# Editing a nanobody against a TetR-family regulator

The target is a TetR/AcrR family transcriptional regulator from Actinomycetes, and the binder is a 121-residue nanobody.

Target sequence: MKSNVKPTSEEIDRALIDIAAFVFARHGFAQGTVQAIADAAGYSKAAVLKRFGSKERIQDAVVAHAEQASSTLARIGAAQPVGPRRDAVLVEALVEMLGERPGMGALVMGAFWLTREPEVLERLTGAQRTLMEAFDPEVWGDEERRVRVVAAIGAVTAAMMARRDENHPDRADVIVAAGLGALGHRPGS

Starting nanobody: QVQLVESGGGLVQPGGSLRLSCAASGINENIPAHGWYRQAPGKQRELVARSHSDGTTKYADSVKGRFTISRDNDKSTVYLQMNSLKPEDTAVYYCNILYSLPGIFRWRTSWGQGTQVTVSS

Predicted starting complex, target first:
Amino acid sequence: MKSNVKPTSEEIDRALIDIAAFVFARHGFAQGTVQAIADAAGYSKAAVLKRFGSKERIQDAVVAHAEQASSTLARIGAAQPVGPRRDAVLVEALVEMLGERPGMGALVMGAFWLTREPEVLERLTGAQRTLMEAFDPEVWGDEERRVRVVAAIGAVTAAMMARRDENHPDRADVIVAAGLGALGHRPGS
Amino acid sequence: QVQLVESGGGLVQPGGSLRLSCAASGINENIPAHGWYRQAPGKQRELVARSHSDGTTKYADSVKGRFTISRDNDKSTVYLQMNSLKPEDTAVYYCNILYSLPGIFRWRTSWGQGTQVTVSS
């Protein structure tokens, strides 16, 4: 059976944006280049520019994707009452999202210290705030909760990044358990 | 360096009203949370009201229905409207602002110096 399994234009754009996130996380928004994105993606510079128009539009798309990711997680969490159930669905969704978009993990871990552009910092800070609030809108009044949410996000992100290039069976269940442990849901025996 | 300046305290009769203001300077970023705490002589500081950027609020049971927390983002100012004041509301009131800093999960809390509210006949 012949199969025409080509990525859609939307899938290509998402992949390019994710690769751009890696480039920007590594070099910063100012030092990242369209050529570096093109090289990493396996496209010509001209092809990347035809799709996005400019480096500035690629940068905006990367930031918009971070905002969209945090908003999506907020909607997922909002379907559950605050507490262990919301935490579980959010950790699971975060692991799944980072599996599909590992560049977003790199951006979260690196991008803030690599840019001095106030607008970009403000938008990424806003996306980060949305992610914190997805777990609990009252998180800001509870220092322990803030620490545990940050720890869970950090643990899941770092573990997903560390496994990015491994040729192993997916152990997402272990990473989910680590995130839930950071939130205090699986106390040690 | 962030500075918070409270104003609007004073002496008021029972049943009266006061509006406390807390002007924040040195903050150019979003404020995810702000609140008011109070401390009566010999007592521990207690939460009065807290508001979050998503619009959720929390009030102490003793002030529900009488106090309203609000914010003017354009002026970087937080308010506490206090109605139907009672002698037990007598305390030093402190504003508290949690604000975001650029960086990976960076936040800081700042406290004001306090403003005296006295409710007496």
């Amino acid at each position: 059976m012949k199969s025409n399994v080509k990525p859609t234009s939307e899938e290509i754009d998402r992949a390019l944006i994710d690769i751009a996130a890696f480039v920007f996380a590594r070099h910063g928004f100012a030092q990242g280049t369209v050529q570096a994105i093109a090289d990493a993606a396996g496209y010509s510079k001209a092809a990347v520019l035809k799709r996005f128009g400019s480096k500035e539009r690629i940068q905006d798309a990367v930031v918009a994707h971070a905002e969209q990711a945090s908003s999506t997680l907020a909607r997922i969490g909002a379907a559950q009452p605050v507490g262990p159930r919301r935490d579980a669905v959010l950790v699971e969704a975060l692991v799944e999202m980072l599996g599909e978009r590992p560049g977003m993990g790199a951006l979260v871990m690196g991008a803030f210290w690599l840019t001095r552009e106030p607008e970009v910092l403000e938008r990424l800070t806003g996306a980060q705030r949305t992610l914190m609030e997805a777990f609990d809108p009252e998180v800001w009044g509870d220092e322990e909760r803030r620490v545990r949410v940050v720890a869970a996000i950090g643990a899941v992100t770092a573990a997903m990044m560390a496994r990015r290039d491994e040729n192993h069976p997916d152990r997402a269940d272990v990473i989910v358990a680590a995130g839930l442990g950071a939130l205090g849901h699986r106390p040690g025996s | 360096q962030v500075q918070l300046v409270e104003s609007g305290g004073g002496l008021v009769q029972p049943g009266g009203s006061l509006r406390l203001s807390c002007a924040a300077s040195g903050i150019n970023e979003n404020i995810p949370a702000h609140g008011w705490y109070r401390q009566a002589p010999g007592k521990q500081r207690e939460l009065v009201a807290r508001s979050h950027s998503d619009g959720t609020t929390k009030y102490a049971d003793s002030v529900k229905g009488r106090f309203t927390i609000s914010r003017d983002n354009d002026k970087s100012t937080v308010y506490l409207q206090m109605n139907s004041l009672k002698p037990e509301d007598t305390a030093v009131y402190y504003c508290n602002i949690l604000y975001s800093l650029p960086g990976i999960f960076r936040w800081r809390t700042s406290w004001g110096q306090g403003t005296q509210v006295t409710v007496s006949s």

Residues are numbered sequentially along each chain, not by an antibody scheme. Nothing here is measured in a lab: every structure and every effect on binding is a computed prediction.

The starting design sits against several target helices and a neighboring loop. In its CDR1, P32 touches the target's R129, and both P32 and A33 touch W140. In CDR2, R50 and H52 lie along the target loop carrying E138, W140 and G141, while S53 hydrogen-bonds to E133. CDR3 brings L98 and W107 against W140, P102 against L121 and I104 against M109, and sets F105 among the target's Q128, M132, V150 and I153.

Each step edits the running best, initially this design, and is compared with it.

## Step 1: R50S

What happens when CDR2's long arginine becomes serine? R50S is predicted to weaken binding sharply, so it is dropped. R50 rests against the target's G141, whereas the variant has no reliable pose. Serine is probably too short to reach the target loop, and it also gives up a positive charge near the acidic E138.

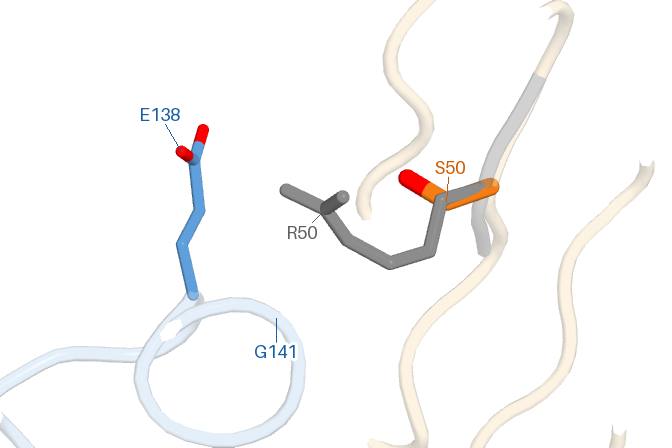
R50S laid onto the earlier pose near E138 and G141, with the old side chain gray, the new one orange and target residues blue. Dashes in these pictures mark polar contacts in a single prediction; only those that persist from model to model count as bonds in the text.

## Step 2: R50V, H52N and G103L

How do two CDR2 edits fare alongside a leucine in CDR3? The set is predicted to destabilize the complex severely. Beforehand, R50 and H52 line the target loop and G103 grazes Q128; afterward, the nanobody cannot be placed with confidence. Losing the arginine could be enough, given step 1, but the edits are not separated.

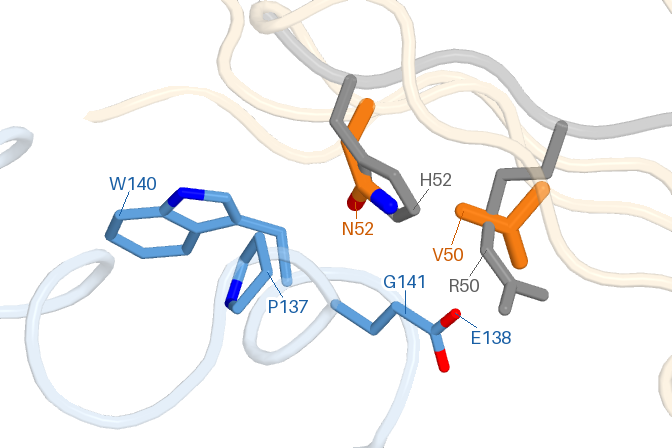
H52N and R50V beside the target's P137, E138, W140 and G141.

## Step 3: S100Y

Does CDR3 take a tyrosine in place of this serine? S100Y is expected to reduce affinity greatly. The serine only brushes the target's T125, and with tyrosine no dependable pose emerges. A light contact need not mean spare room, and the ring may be too bulky here.

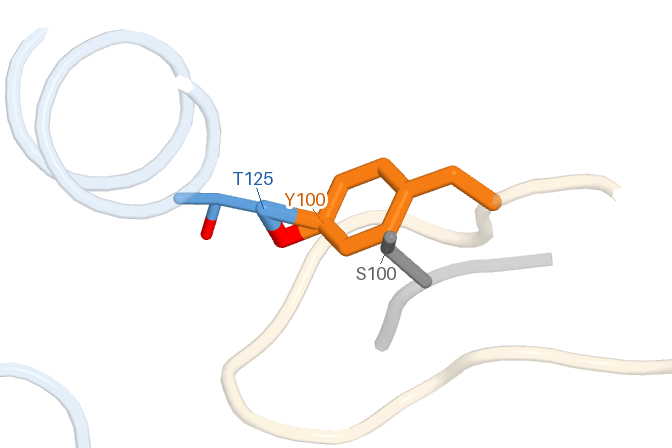
S100Y next to the target's T125.

## Step 4: R50K and F105L

What about two conservative swaps, in CDR2 and CDR3? Predicted binding is much weaker, and the pose becomes uncertain. Lysine keeps the charge of R50, by the target's G141, but has a smaller tip. Leucine stays hydrophobic but offers less surface than F105 to the target's M132, V150 and I153. Either could matter.

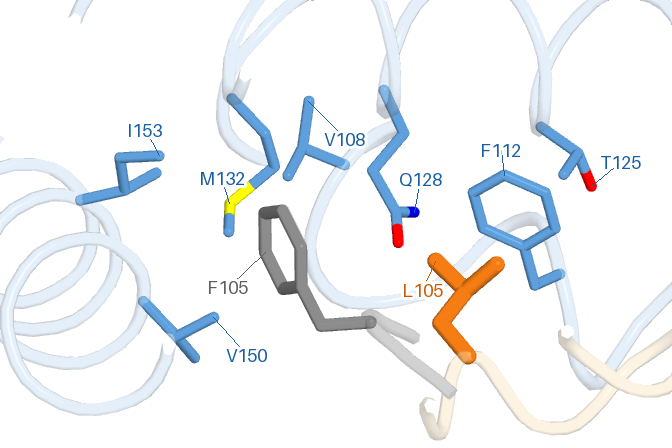
F105L laid onto the earlier pose, among target residues including Q128, M132, V150 and I153.

## Step 5: E29I

How does isoleucine do in place of CDR1's glutamate? E29I is predicted to weaken binding, and the starting design remains the running best. E29 has no lasting contact with the target, and the variant has no trustworthy pose, so contacts do not explain the loss.

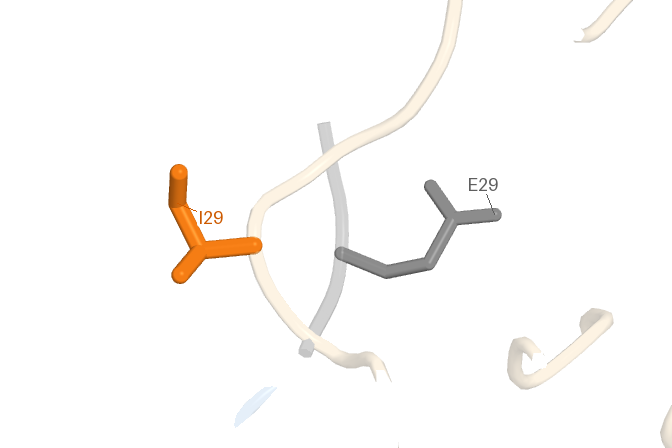
E29I laid onto the earlier pose, with no target residue close enough to draw.

## Step 6: H52N and D54N

What do two asparagines do in CDR2? The pair is predicted to stabilize the complex and becomes the running best. N52 keeps the histidine's contact with the target's W140 but lets go of E138, which now forms a salt bridge with the binder's R50. Where D54 only grazes the target's E133 and P137, N54 lies against E133 and hydrogen-bonds to the P137 backbone. Removing a negative charge beside an acidic patch plausibly helps, though neither edit is tested alone.

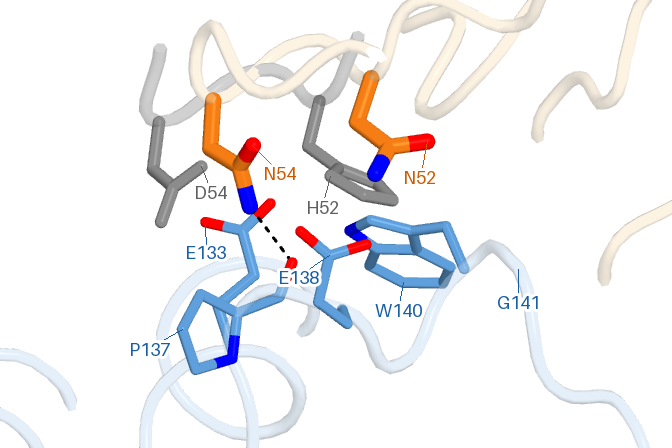
H52N and D54N by the target's E133, P137, E138 and W140.

## Step 7: E29L and I104P

And a leucine in CDR1 with a proline in CDR3? These edits are expected to enhance affinity, and both are carried forward. Unlike the glutamate, L29 reaches the target's L121 and E122. P104 keeps isoleucine's contact with the target's M109 and trades A111 for W113. The binder's S53 and S100 also settle against R129 and T125, respectively.

Proline may stiffen CDR3. Since isoleucine at 29 does poorly, hydrophobicity alone is not the explanation there: leucine's shape may matter, or the gain may come from the proline.

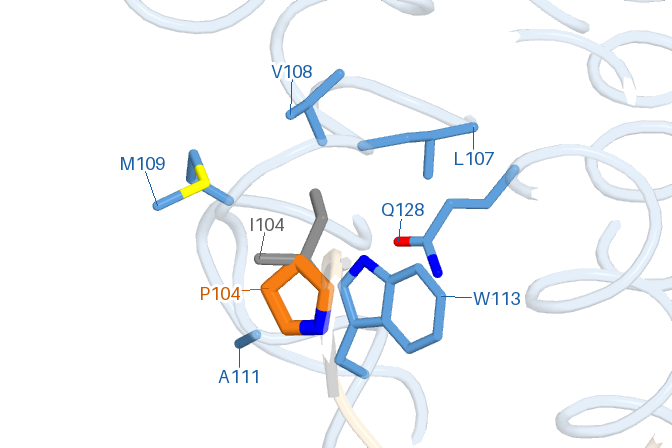
I104P among target residues including M109, A111 and W113.

## Step 8: S53N, G103R and F105M

What follows from one CDR2 edit and two in CDR3? The complex is predicted to be far less stable, with no convincing pose. In the running best, S53 hydrogen-bonds to the target's R129 and E133, G103 skims W113 and Q128, and F105 fills a hydrophobic pocket that includes V108. All the replacements are longer or more flexible, and any could upset the fit.

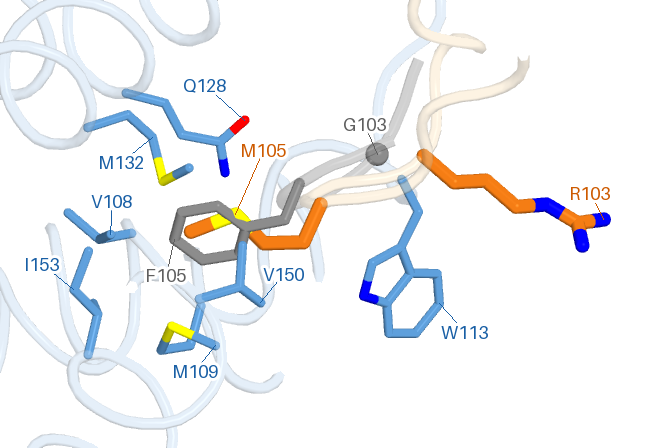
F105M and G103R near the target's V108, W113, Q128, M132, V150 and I153.

## Step 9: T56L and F105R

How does leucine in CDR2 combine with arginine in CDR3? Expected affinity falls steeply, and the model finds no firm placement. Leucine cannot make T56's hydrogen bond to the target's E138. Arginine brings a charge to F105's largely nonpolar pocket, which is likely to be costly.

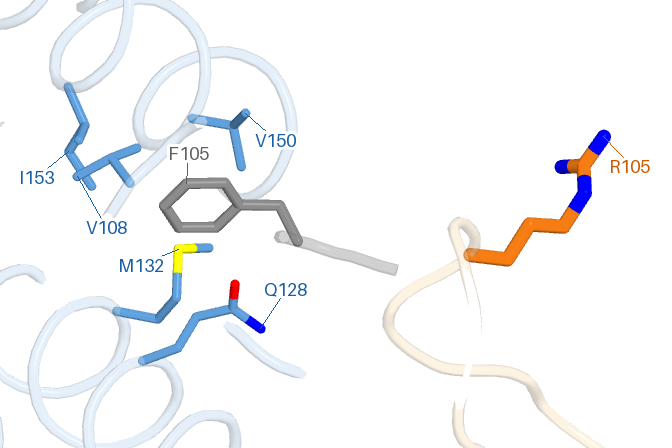
F105R laid onto the earlier pose, by the target's V108, Q128, M132, V150 and I153.

## Step 10: A33G and N52D

What if CDR1 loses a methyl group and CDR2 gains a charge? The pair is predicted to weaken binding. Glycine gives up A33's contact with the target's W140. D52 still touches W140 but puts an acid near E138, where repulsion is plausible. The binder's L29 and N30 also lose contact with L121 and T125, although F105 picks up M109.

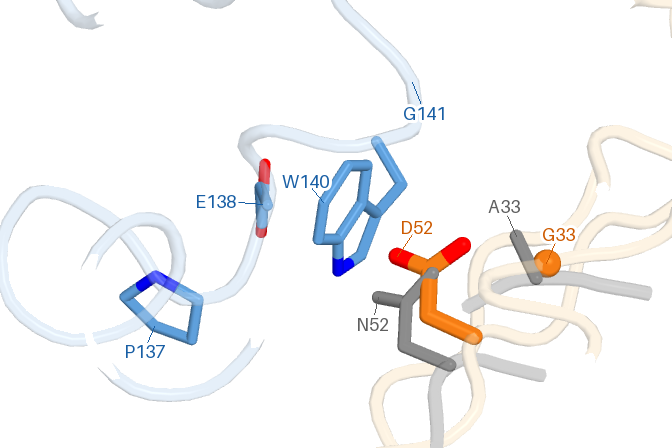
N52D and A33G beside the target's P137, E138, W140 and G141.

## Step 11: N54Q, G103L and F105Y

How do three larger side chains fare across CDR2 and CDR3? They are predicted to destabilize the complex considerably. Q54 loses the hydrogen bond to the target's P137, and L103 finds no stable partner. Y105 keeps the backbone bond to Q128 and touches M109, but loses V108 and I153, perhaps because its hydroxyl suits the pocket poorly. The binder's T56 also loses its bond to E138.

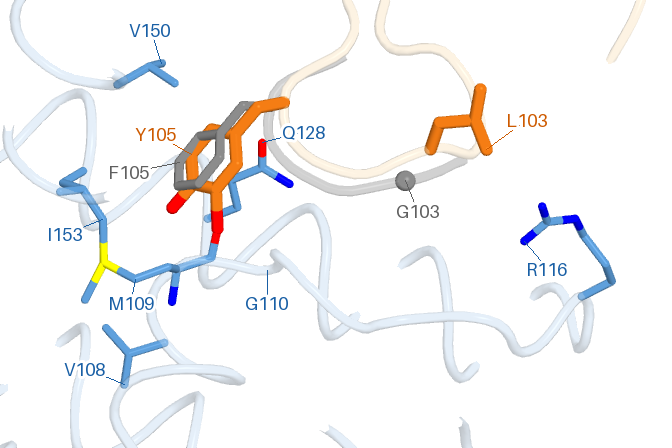
F105Y and G103L near target residues including V108, M109, Q128, V150 and I153.

## Step 12: N52I, T56V and F105L

What do three aliphatic replacements do? They are expected to reduce affinity, so the step 7 design stays. I52 touches the target's E138 as well as W140, but V56 lacks the hydroxyl that bonds to E138, and R50's salt bridge to it disappears. L105 keeps most of the phenylalanine's contacts, missing V108. Lost polar contacts and a less filled pocket may both contribute.

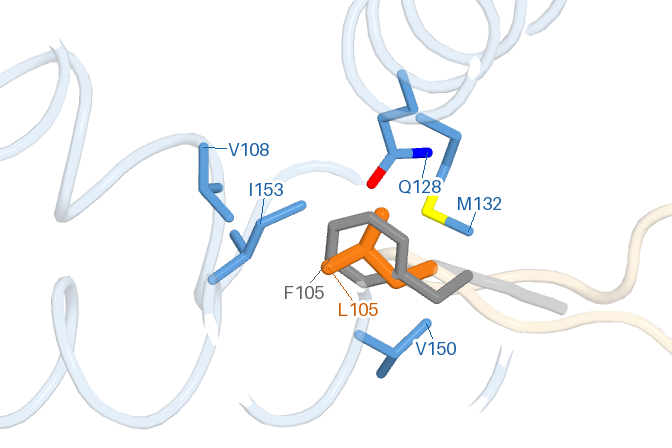
F105L by the target's V108, Q128, M132, V150 and I153.

## Step 13: N30D

What happens when a CDR1 amide becomes an acid? N30D is predicted to strengthen binding and is carried forward. N30 hydrogen-bonds to the target's T125, R129 and E122 backbone; D30 replaces these with a salt bridge to R129. The charge pairing apparently outweighs those losses, even as the binder's S53 releases R129 and S100 leaves T125.

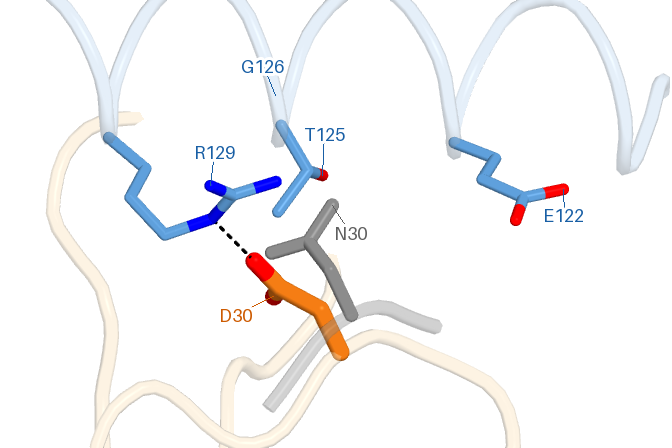
N30D facing the target's E122, T125, G126 and R129.

## Step 14: D30N, H34M and N54Q

What if that edit is reversed alongside two others in CDR1 and CDR2? The combination is expected to enhance affinity and becomes the running best. N30 exchanges the salt bridge for a hydrogen bond to the target's T125. Neither histidine nor methionine at 34 holds a target contact. Q54 merely skims R129 and E133, while N52 leaves W140 and takes over the bond to the P137 backbone. The binder's S53 regains R129, and T56 loses its bond to E138.

These trades do not clearly explain the gain. M34 might help from within the nanobody, but no variant isolates it.

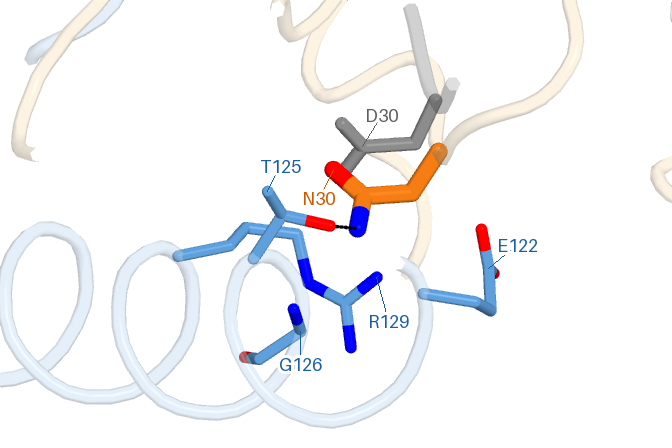
D30N facing the target's E122, T125, G126 and R129.

## Step 15: R50Y and N52Q

Does CDR2 accommodate a tyrosine and a longer amide? The pair is predicted to weaken binding substantially. Y50 still meets the target's G141, but without a positive charge. Q52 touches E138 and W140 instead of E133 and the P137 backbone, and the binder's T56 and K58 come away from that loop. Contacts gained elsewhere, such as S53's bond to E133, apparently do not compensate.

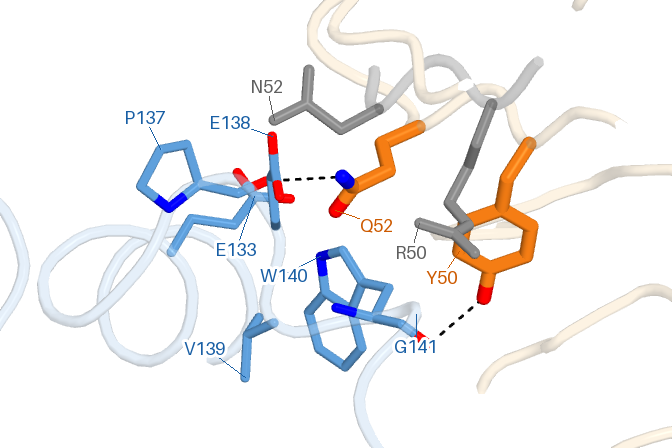
N52Q and R50Y along target residues including E133, P137, E138, W140 and G141.

## Step 16: P102M and F105R

What about methionine and arginine together in CDR3? Predicted stability drops sharply, and no credible pose remains. Methionine removes the rigid proline that rests on the target's L121. As in step 9, arginine in F105's hydrophobic pocket is a likely culprit, though again it does not come alone.

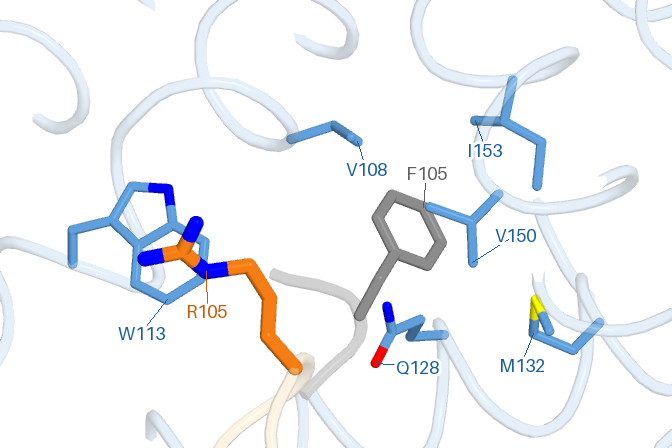
F105R near the target's V108, W113, Q128, M132, V150 and I153.

## Step 17: L98S and W107A

What happens when two bulky CDR3 residues shrink? The edits are expected to reduce affinity greatly and are not kept. S98 stays on the target's W140 and adds a hydrogen bond to its backbone. A107 still touches W140 and R146 but cannot reach M132 and V150 as the tryptophan does. The pose shifts, and the binder's L29 and N30 lose their hold on L121, E122 and T125. The larger side chains probably help seat the whole nanobody.

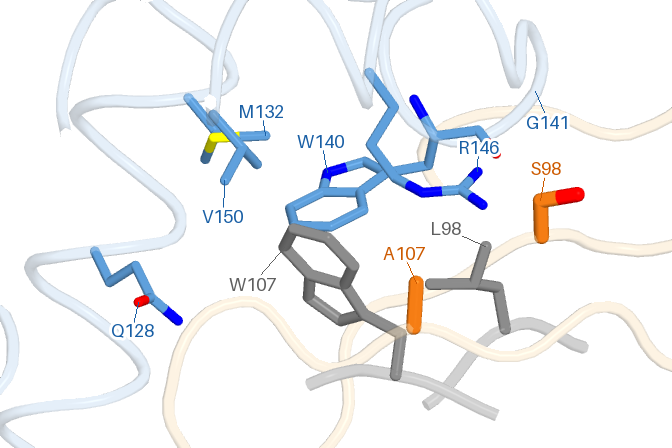
W107A and L98S by target residues including M132, W140, R146 and V150.

## The resulting design

The overall best is the step 14 design, which differs from the start by E29L, H34M, H52N, D54Q and I104P. It is predicted to bind far more strongly, with a confidently modelled interface.

Final nanobody: QVQLVESGGGLVQPGGSLRLSCAASGINLNIPAMGWYRQAPGKQRELVARSNSQGTTKYADSVKGRFTISRDNDKSTVYLQMNSLKPEDTAVYYCNILYSLPGPFRWRTSWGQGTQVTVSS

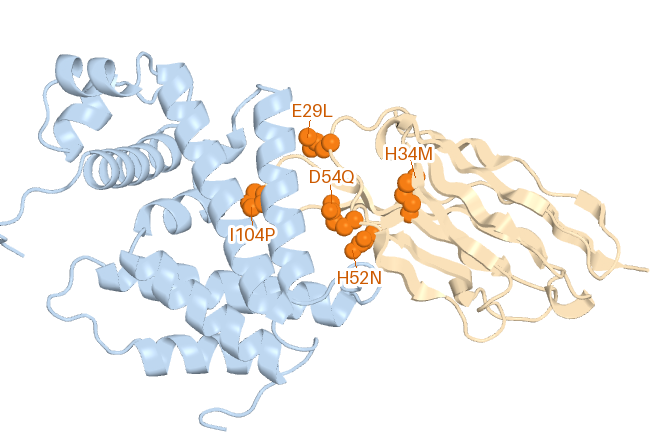
The whole final complex, with the target pale blue, the binder pale orange and side chains that differ from the start as orange spheres.

## What this target wants from a binder

The predictions favor large hydrophobic side chains in CDR3: F105 in the pocket formed by the target's V108, M132, V150 and I153, with a backbone bond to Q128, and W107 and L98 against W140. Every variant replacing one of these fares worse, though always with other edits present.

Along the target's acidic stretch around E133 and E138, they favor arginine at binder position 50, asparagine at 52 and a neutral amide at 54. Toward the target's helices, the better designs pair L29, on L121 and E122, with P104, on W113. Position 30 can use aspartate to pair with the target's R129 or, in the step 14 setting, asparagine to bond with T125.

The clearest edits to avoid, each tested alone on the starting design, are serine at 50, tyrosine at 100 and isoleucine at 29. Combined edits also argue against a charge or hydroxyl at 105, bulk at 103, an acid at 52, nonpolar residues at 56 and trimming A33.